# Mutating a nanobody against UPF0297 protein GX291_04550

The target is UPF0297 protein GX291_04550, from Bacillota.

Target sequence: MSENLNNTMKYDGFQEQELSMSEVIRIVYRALKERGYEPENQIVGYILSGDPTYITSHNDARKLVRQVERDDLLAAILKSYIENEKIAE

Starting nanobody, numbered sequentially like the target: EVQLVESGGGLVQPGGSLRLSCTTSTSGGRIIAMGWYRQAPGKQRELVASIGILGSLEYADSMKGRFTISRDNARNTVFLEMNNLTTEDTAVYYCNADILFPYELPEAYWGQGTQVTVSS

Computed backbone of the complex, before any changes:
């Protein structure tokens, strides 16, 4: 079975495997907002301190951040900023 | 496109039980949470229970111990088992899903609602 073109759409339904760092950040951001936090403040607090209680447990956001390395998270954010600002161009 | 189809509401006597079901269909979206909210006449919509992408459960305090949320990942279906119902549980129950499409924040989607009426 080489591949199923309909199954190349990774996002049909409950599929927890292979979340990208971008998807993790978007899920976490929304969960924090829904709980009345300022998401940037909480995400920065988590990155600087390593304390996962900065991240709400709502919608598994806390579990998601614990499944990724903080330096990988920060690196993904920095890479996005560099690309969007065209710093390396 | 997103569709949420609810079933299982109806009329039940106090002390009785109901099981609600909700199936979500989506093309290209990832379901990151599903749950149930309810709205009684003249009141705001309130959380009943929800389940996240990794299986964590949330319940409103007043429903804890009487209601149980569960899911069937193969069918994108969430269930709400409601036990020991009282007239205060009479409301429209709405299925809710947060769905993540590429390059977007998760967005909330809602079913049409199913009426639950508890009366003798």
């Amino acid at each position: 079975m080489s591949e199923n073109l309909n199954n190349t759409m990774k996002y049909d339904g409950f599929q927890e495997q292979e979340l990208s760092m971008s998807e993790v950040i978007r899920i976490v951001y929304r969960a924090l907002k829904e709980r009345g936090y300022e998401p940037e403040n909480q995400i920065v607090g988590y990155i600087l301190s390593g304390d996962p209680t900065y991240i709400t447990s709502h919608n598994d956001a806390r579990k998601l951040v614990r499944q990724v390395e903080r330096d990988d998270l920060l690196a993904a954010i920095l890479k996005s900023y560099i690309e969007n600002e065209k710093i390396a161009e | 496109e997103v569709q949420l189809v609810e079933s299982g509401g109806g009329l039940v006597q106090p002390g009785g039980s109901l099981r609600l079901s909700c199936t979500t269909s989506t093309s290209g979206g990832r379901i990151i949470a599903m749950g149930w909210y309810r709205q009684a006449p003249g009141k705001q919509r309130e959380l009943v229970a929800s389940i996240g992408i990794l299986g964590s459960l949330e319940y409103a305090d007043s429903m804890k111990g009487r209601f149980t949320i569960s899911r069937d990942n193969a069918r994108n279906t969430v269930f709400l088992e409601m036990n020991n119902l009282t007239t205060e549980d009479t409301a429209v129950y709405y299925c809710n899903a947060d769905i993540l499409f590429p390059y977007e924040l998760p967005e909330a989607y809602w079913g049409q609602g199913t009426q639950v009426t508890v009366s003798s």

All structures and outcomes here are computer predictions assessed at the binding interface, not measurements.

## Step 1: G28L

The binder's G28, in CDR1, hydrogen-bonds through its backbone to target D12. G28L yields a binder predicted to grip the target far less firmly than the starting design. No reliable pose emerges, so the new contacts are unknown. Glycine permits backbone angles that leucine disfavors, and the loop may need that freedom.

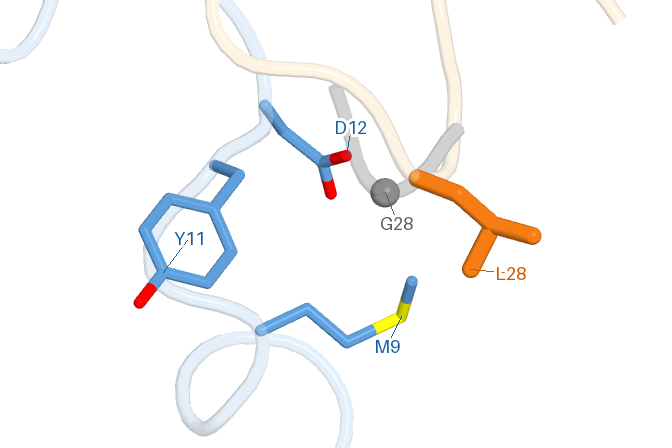
G28L overlaid on the earlier pose near target M9, Y11 and D12, with the old side chain gray, the new one orange and target residues blue. Dashes in these pictures mark polar contacts in a single prediction; the text goes by what most predictions agree on, which may be fewer bonds.

## Step 2: I53F

In CDR2, I53 rests against target Q15, E16 and L19 and makes a backbone hydrogen bond to D60. Given I53F, the model expects diminished binding. Phenylalanine keeps most of these contacts and adds a backbone bond to Q15, but leaves E16. CDR1 also loses hydrogen bonds to target D12, G13 and Q15, suggesting that the ring disturbs the neighboring loop's fit.

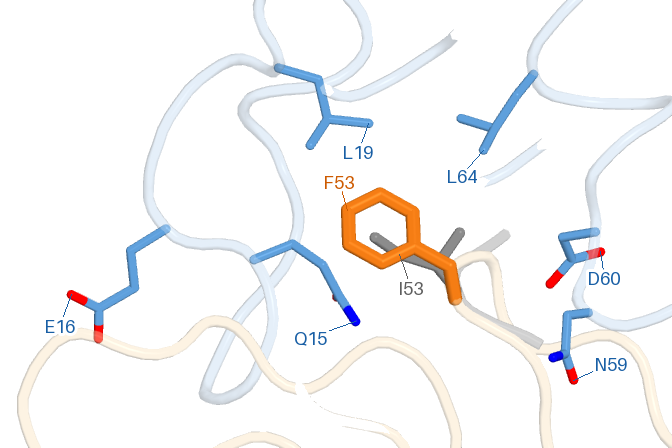
I53F with target Q15, E16, L19 and D60.

## Step 3: E58Q

The binder's E58, in CDR2, forms a salt bridge with target R35 and hydrogen-bonds to H58 and the backbone of N59. Predicted engagement of the target wanes with E58Q. Of those contacts, glutamine keeps only the bond to H58. It has nearly glutamate's shape without the charge, so the lost salt bridge is the likely cost, despite a new one between binder D98 and target R30.

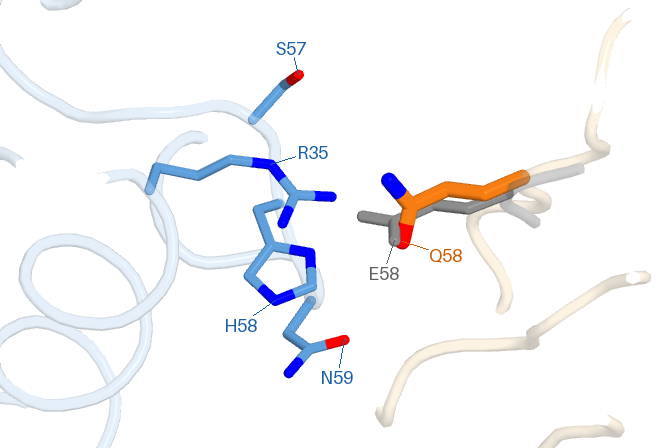
E58Q with target R35, H58 and N59.

## Step 4: G52L + L54K + S56N

All three positions lie in CDR2. G52 grazes target F14, N59 and D60; L54 nestles against E16, D60, K63 and L64; and S56 hydrogen-bonds to D60 and K63. The combination is predicted to be a far looser binder than the starting design, and has no dependable pose. Crowding at 52, a positive charge near target K63 or disrupted hydrogen bonds could each contribute, but this step cannot separate them.

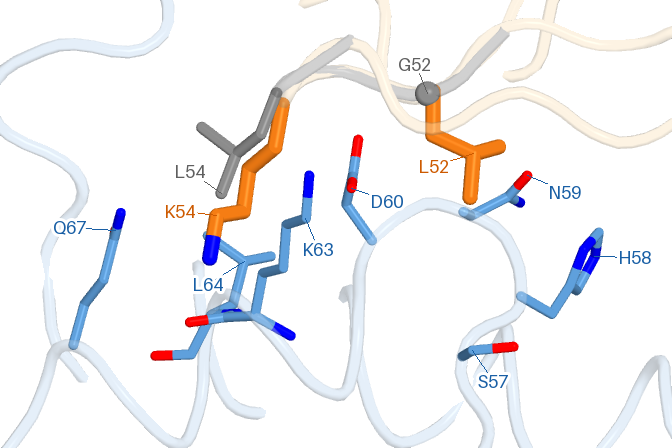
G52L and L54K overlaid on the earlier pose near target N59, D60, K63 and L64.

## Step 5: R30K

The binder's R30, in CDR1, forms a salt bridge with target E23, lies against Q15 and L19, and hydrogen-bonds to the Q15 backbone. There is reason to expect that R30K makes binding stronger, and it is carried forward. Lysine keeps the salt bridge, now lying against Q17 and E23 and bonding to the E18 backbone. Its slimmer tip may suit this stretch better, even though binder G28 and I31 give up their bonds to target D12 and G13.

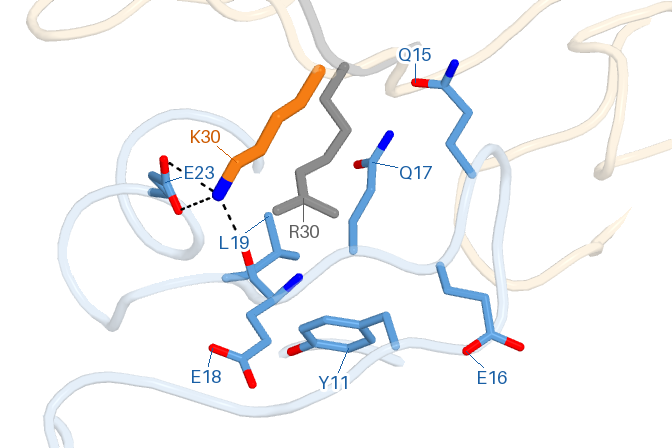
R30K with target Q15, Q17, E18, L19 and E23.

## Step 6: Y103N

Y103, in CDR3, only brushes target R26. Y103N yields a binder predicted to grip about as firmly as the best design so far, and it is not kept. Asparagine is just as peripheral, so the aromatic ring probably contributes little.

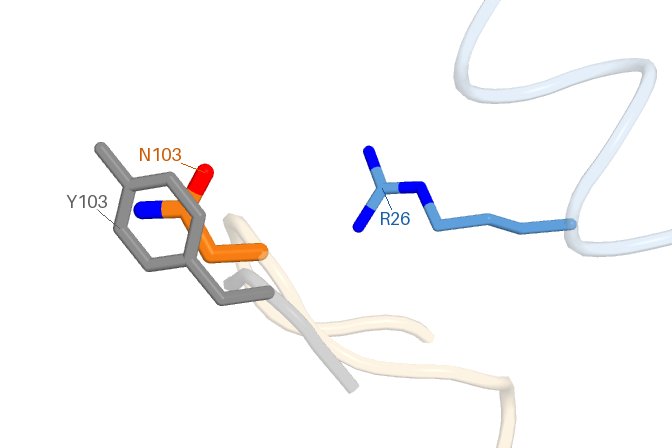
Y103N beside target R26.

## Step 7: L100I

L100, in CDR3, sits against E23, R26 and I27 on a target helix. Given L100I, the model expects diminished binding. Isoleucine still meets E23 and R26 but loses I27. The two side chains are equal in size, but isoleucine branches closer to the backbone, which probably shapes it poorly for this hydrophobic contact.

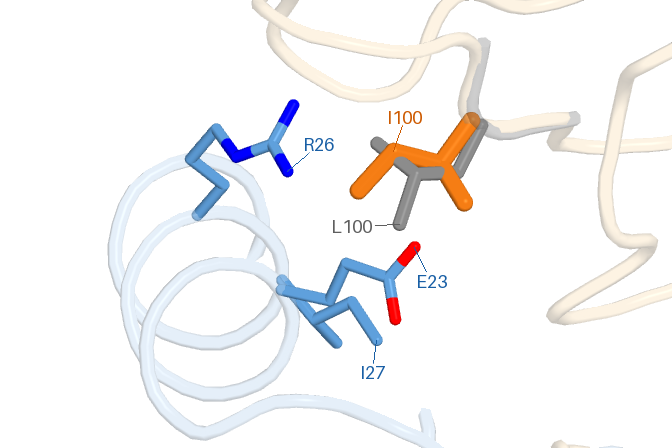
L100I with target E23, R26 and I27.

## Step 8: K30P

The binder's K30 pairs with target E23, touches Q17 and bonds to the E18 backbone. Predicted engagement falls sharply with K30P, and the model finds no convincing pose. Proline cannot make the salt bridge that arginine and lysine both form, and its ring may also distort CDR1.

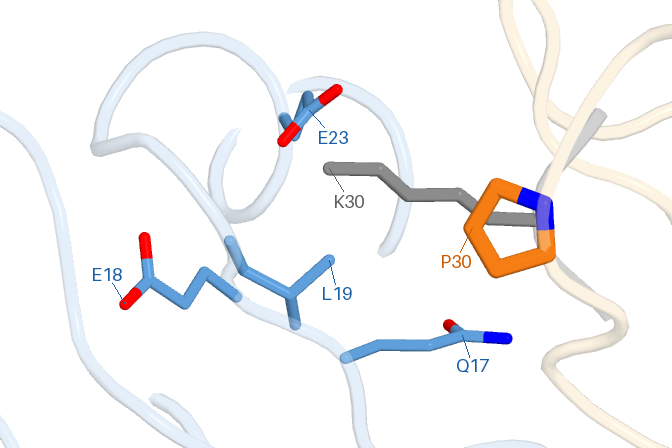
K30P overlaid on the earlier pose near target Q17, E18, L19 and E23.

## Step 9: D98R + Y103R + P106N

In CDR3, D98 hydrogen-bonds to target N59 and sits near the like charge of E34. Y103 skims target R26, while P106 lies against R26, I27 and R30. Together, the mutations give a looser predicted binder than the best design so far.

R98 gains a salt bridge with E34, but loses N59 and approaches the positive target R30. R103 stays peripheral, and N106 retains only R30. Binder L105 and E107 also gain contacts with that arginine. The lost packing and hydrogen bond may outweigh these gains, though no single mutation can be blamed.

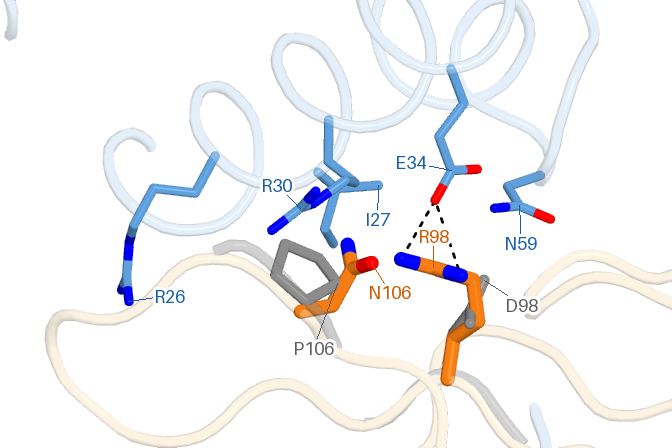
D98R and P106N with target R26, I27, R30, E34 and N59.

## Step 10: L100F

The binder's L100 contacts target E23, R26 and I27. There is reason to expect that L100F makes binding much weaker. Phenylalanine holds only R26, while binder L105 loses target Y29 and P106 loses I27. The ring probably props CDR3 away from the helix. Alongside L100I, this suggests that shape matters here as well as hydrophobicity.

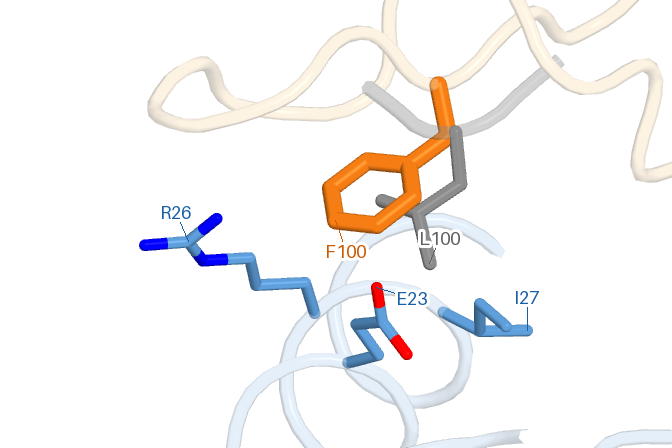
L100F with target E23, R26 and I27.

## Step 11: D98E

The binder's D98 bonds to target N59, with the negative E34 nearby. D98E yields a binder predicted to grip more firmly, so it joins R30K in the best design so far. Glutamate has the same bond and the same unfavorable neighbor, so the contacts do not explain the gain. Its extra length might allow a more relaxed hydrogen bond.

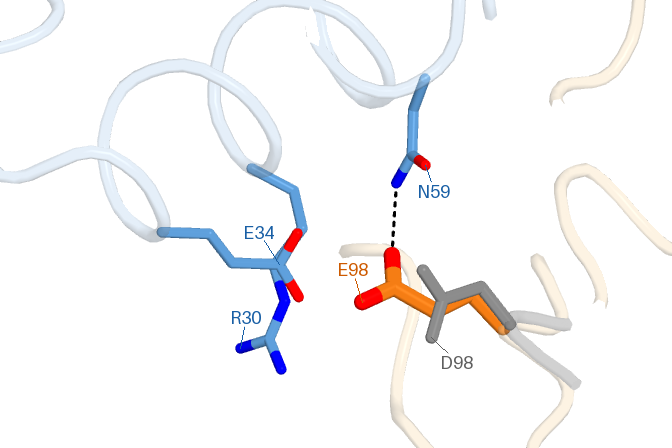
D98E with target R30, E34 and N59.

## Step 12: G52A + E98D + Y103D

The binder's G52 lightly touches target F14, N59 and D60, E98 bonds to N59, and Y103 grazes R26. Given these mutations, the model expects greatly diminished binding. The pose shifts: A52 now skims target K63 and Q67, D98 presses against the like-charged D60, and D103 brushes R26 and R30. Binder I53 and P106 lose backbone bonds to target D60 and R30, respectively. Reversing D98E may contribute, but the cause of the shift is unresolved.

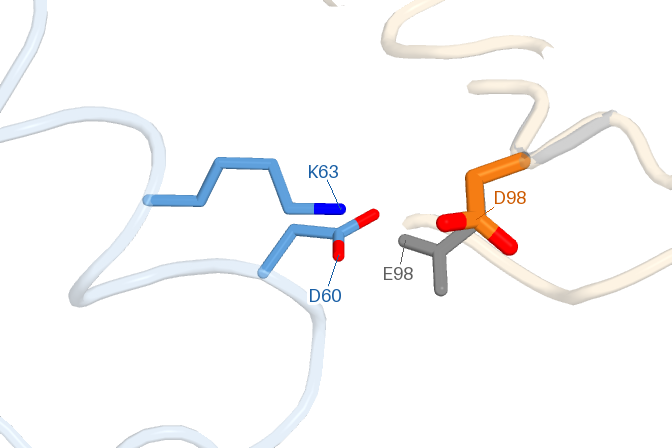
E98D near target D60 and K63, with the old binder overlaid on the new pose.

## Step 13: Y103F

The binder's Y103 makes only glancing contact with target R26. Predicted engagement persists essentially unchanged with Y103F, and tyrosine stays. Phenylalanine touches R26 just as lightly, so the hydroxyl appears as dispensable as the ring did in Y103N.

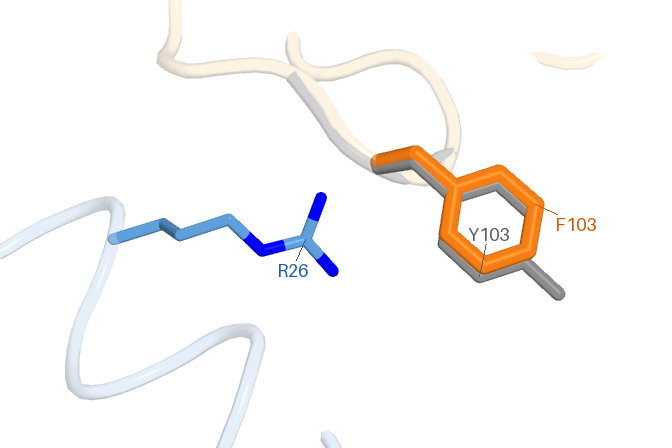
Y103F beside target R26.

## Step 14: I32V

I32, in CDR1, leans on target I27. The I32V variant is predicted to be about as tight a binder as the best design so far, and it is not adopted. Valine still reaches I27, so isoleucine's extra carbon seems unnecessary.

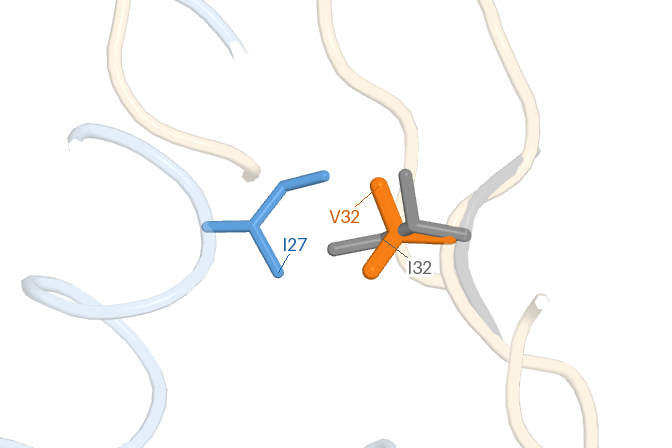
I32V beside target I27.

## Step 15: I32V + G52A + A108D

The binder's I32 contacts target I27, G52 skims F14, N59 and D60, and A108, in CDR3, grazes target R30. There is reason to expect that this combination makes binding stronger, and all three mutations are carried forward.

V32 now meets N59 as well as I27, and A52 settles against N59 and D60. D108 forms a salt bridge with target R30, although it also lies near E34, and binder I53 loses its backbone bond to D60. Closer packing and the new charge pair are plausible reasons for the gain. I32V alone was neutral and the other two were never tested singly, so the credit belongs to the set.

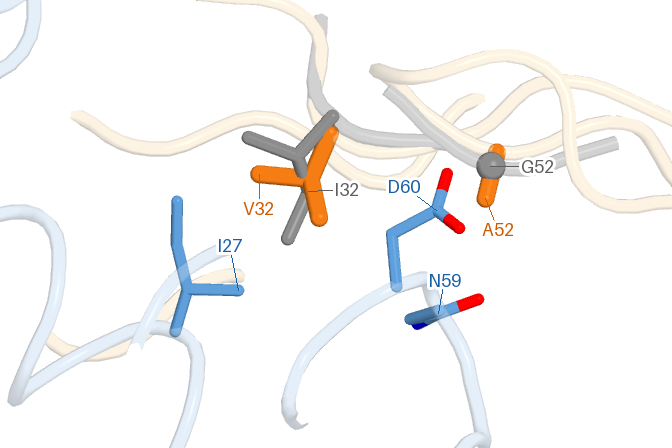
I32V and G52A with target I27, N59 and D60.

## Step 16: A33I

In the best design so far, CDR1's A33 only brushes target F14 and N59. A33I yields a binder predicted to grip less firmly. Isoleucine packs against N59, and binder I53 gains target L19. However, V32 loses N59, and E58 loses its salt bridge with R35 and its bond to H58. The added bulk seems to displace more valuable contacts than it creates.

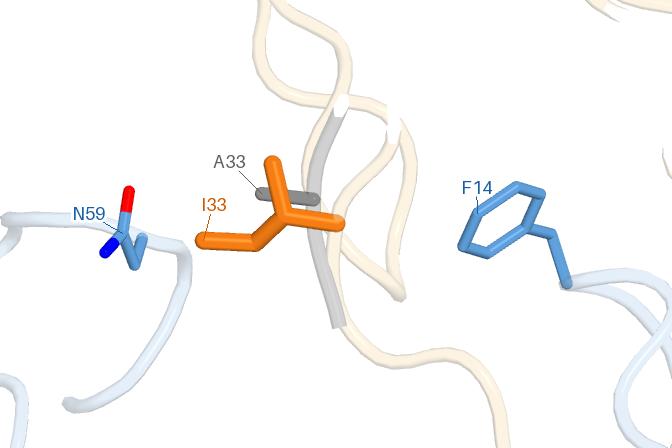
A33I with target F14 and N59.

## Step 17: A52S

The binder's A52 fits against target N59 and D60. Given A52S, the model expects roughly unaltered binding, so alanine stays. Serine preserves the packing and adds a hydrogen bond to D60. That bond may only repay the cost of taking the hydroxyl out of water.

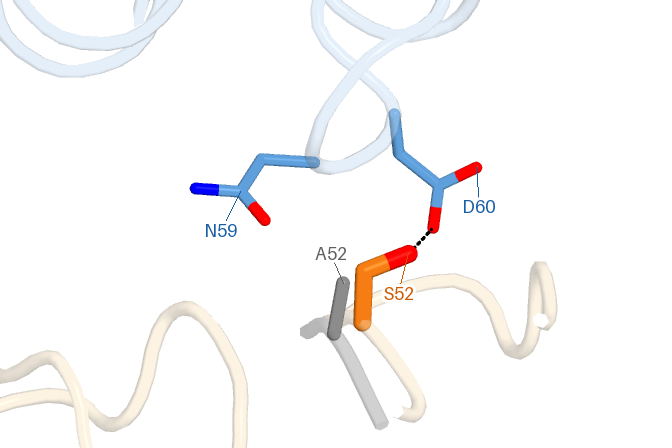
A52S with target N59 and D60.

## Step 18: L54H

The binder's L54 now lies among target Y11, D60, K63 and L64, with a backbone bond to D60. Predicted engagement drops steeply with L54H, leaving no trustworthy pose. A flat, polar histidine probably fits poorly against Y11, L64 and the hydrocarbon stem of K63. The earlier combination containing L54K is consistent with this reading.

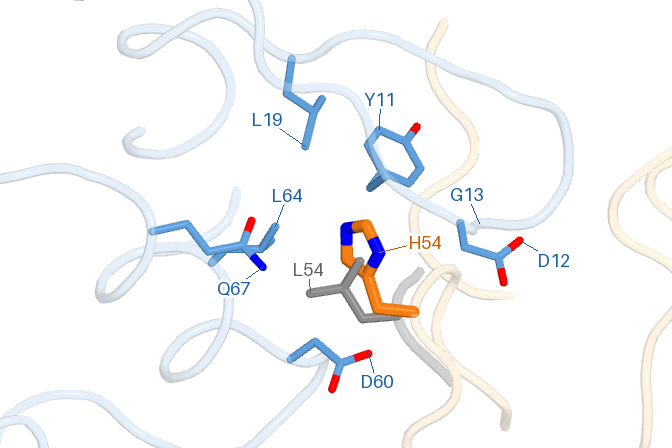
L54H overlaid on the earlier pose near target Y11, D60 and L64.

## Step 19: A52R + G55H + Y103N

The binder's A52 touches target N59 and D60, G55 in CDR2 bonds to D60 through its backbone, and Y103 skims R26. This variant is predicted to be a much looser binder than the best design so far.

R52 adds hydrogen bonds to N59, H55 meets target D12, and N103 remains peripheral. However, binder positions 54, 55 and 56 all lose their backbone bonds to D60. Since Y103N alone was neutral, the likely cause is bulk at 52, 55 or both, dislodging CDR2.

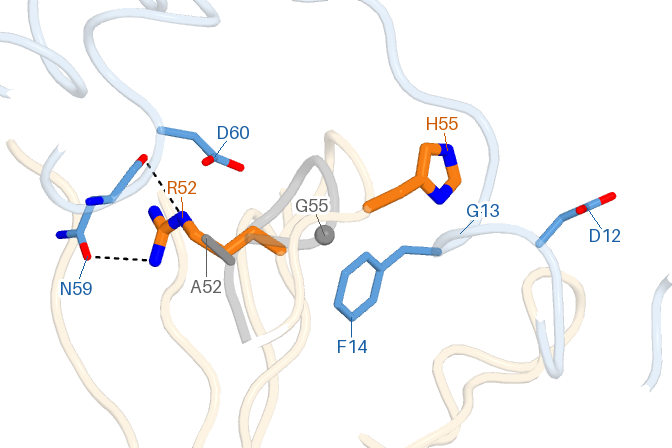
A52R and G55H with target D12, N59 and D60.

## The final design: R30K + I32V + G52A + D98E + A108D

The best design overall comes from step 15. It has a confidently modelled interface and is predicted to bind far better than the starting nanobody.

Final sequence: EVQLVESGGGLVQPGGSLRLSCTTSTSGGKIVAMGWYRQAPGKQRELVASIAILGSLEYADSMKGRFTISRDNARNTVFLEMNNLTTEDTAVYYCNAEILFPYELPEDYWGQGTQVTVSS

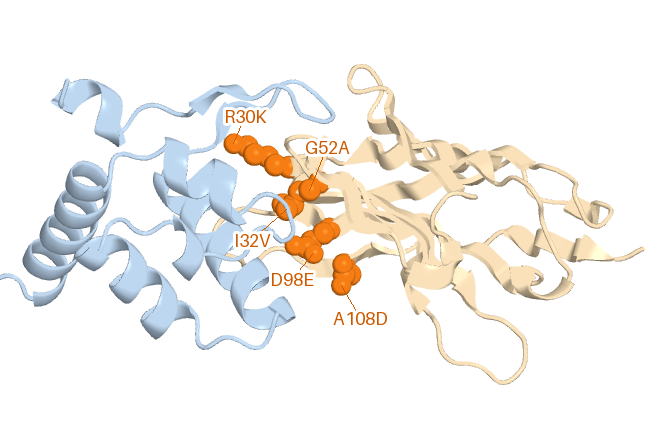
The final complex, with the target pale blue, the binder pale orange and side chains that differ from the start shown as orange spheres.

## What this target wants from a binder

The predictions favor a compact CDR2 whose backbone at 54 to 56 hydrogen-bonds to target D60. That goes with alanine or serine at 52, leucine at 54, glycine at 55 and serine at 56. Along the target helix bearing R26 and I27, they favor leucine at binder position 100, supported by L105, P106 and valine or isoleucine at 32. Target F14 is cradled by binder I31, M34, I51 and framework residues, none of which were varied.

Around this packing, the preferred charges are lysine at binder position 30 for target E23, and glutamate at 58 for target R35. Glutamate at 98 serves target N59, and aspartate at 108 pairs with target R30, though it was tested only in combination. Binder position 103 tolerates tyrosine, phenylalanine or asparagine.

The predictions argue against added bulk at binder positions 28, 33 and 53, proline at 30, histidine at 54, a neutral residue such as glutamine at 58, and isoleucine or phenylalanine at 100. Large residues at 52 and 55 are also suspect, on evidence from combinations alone.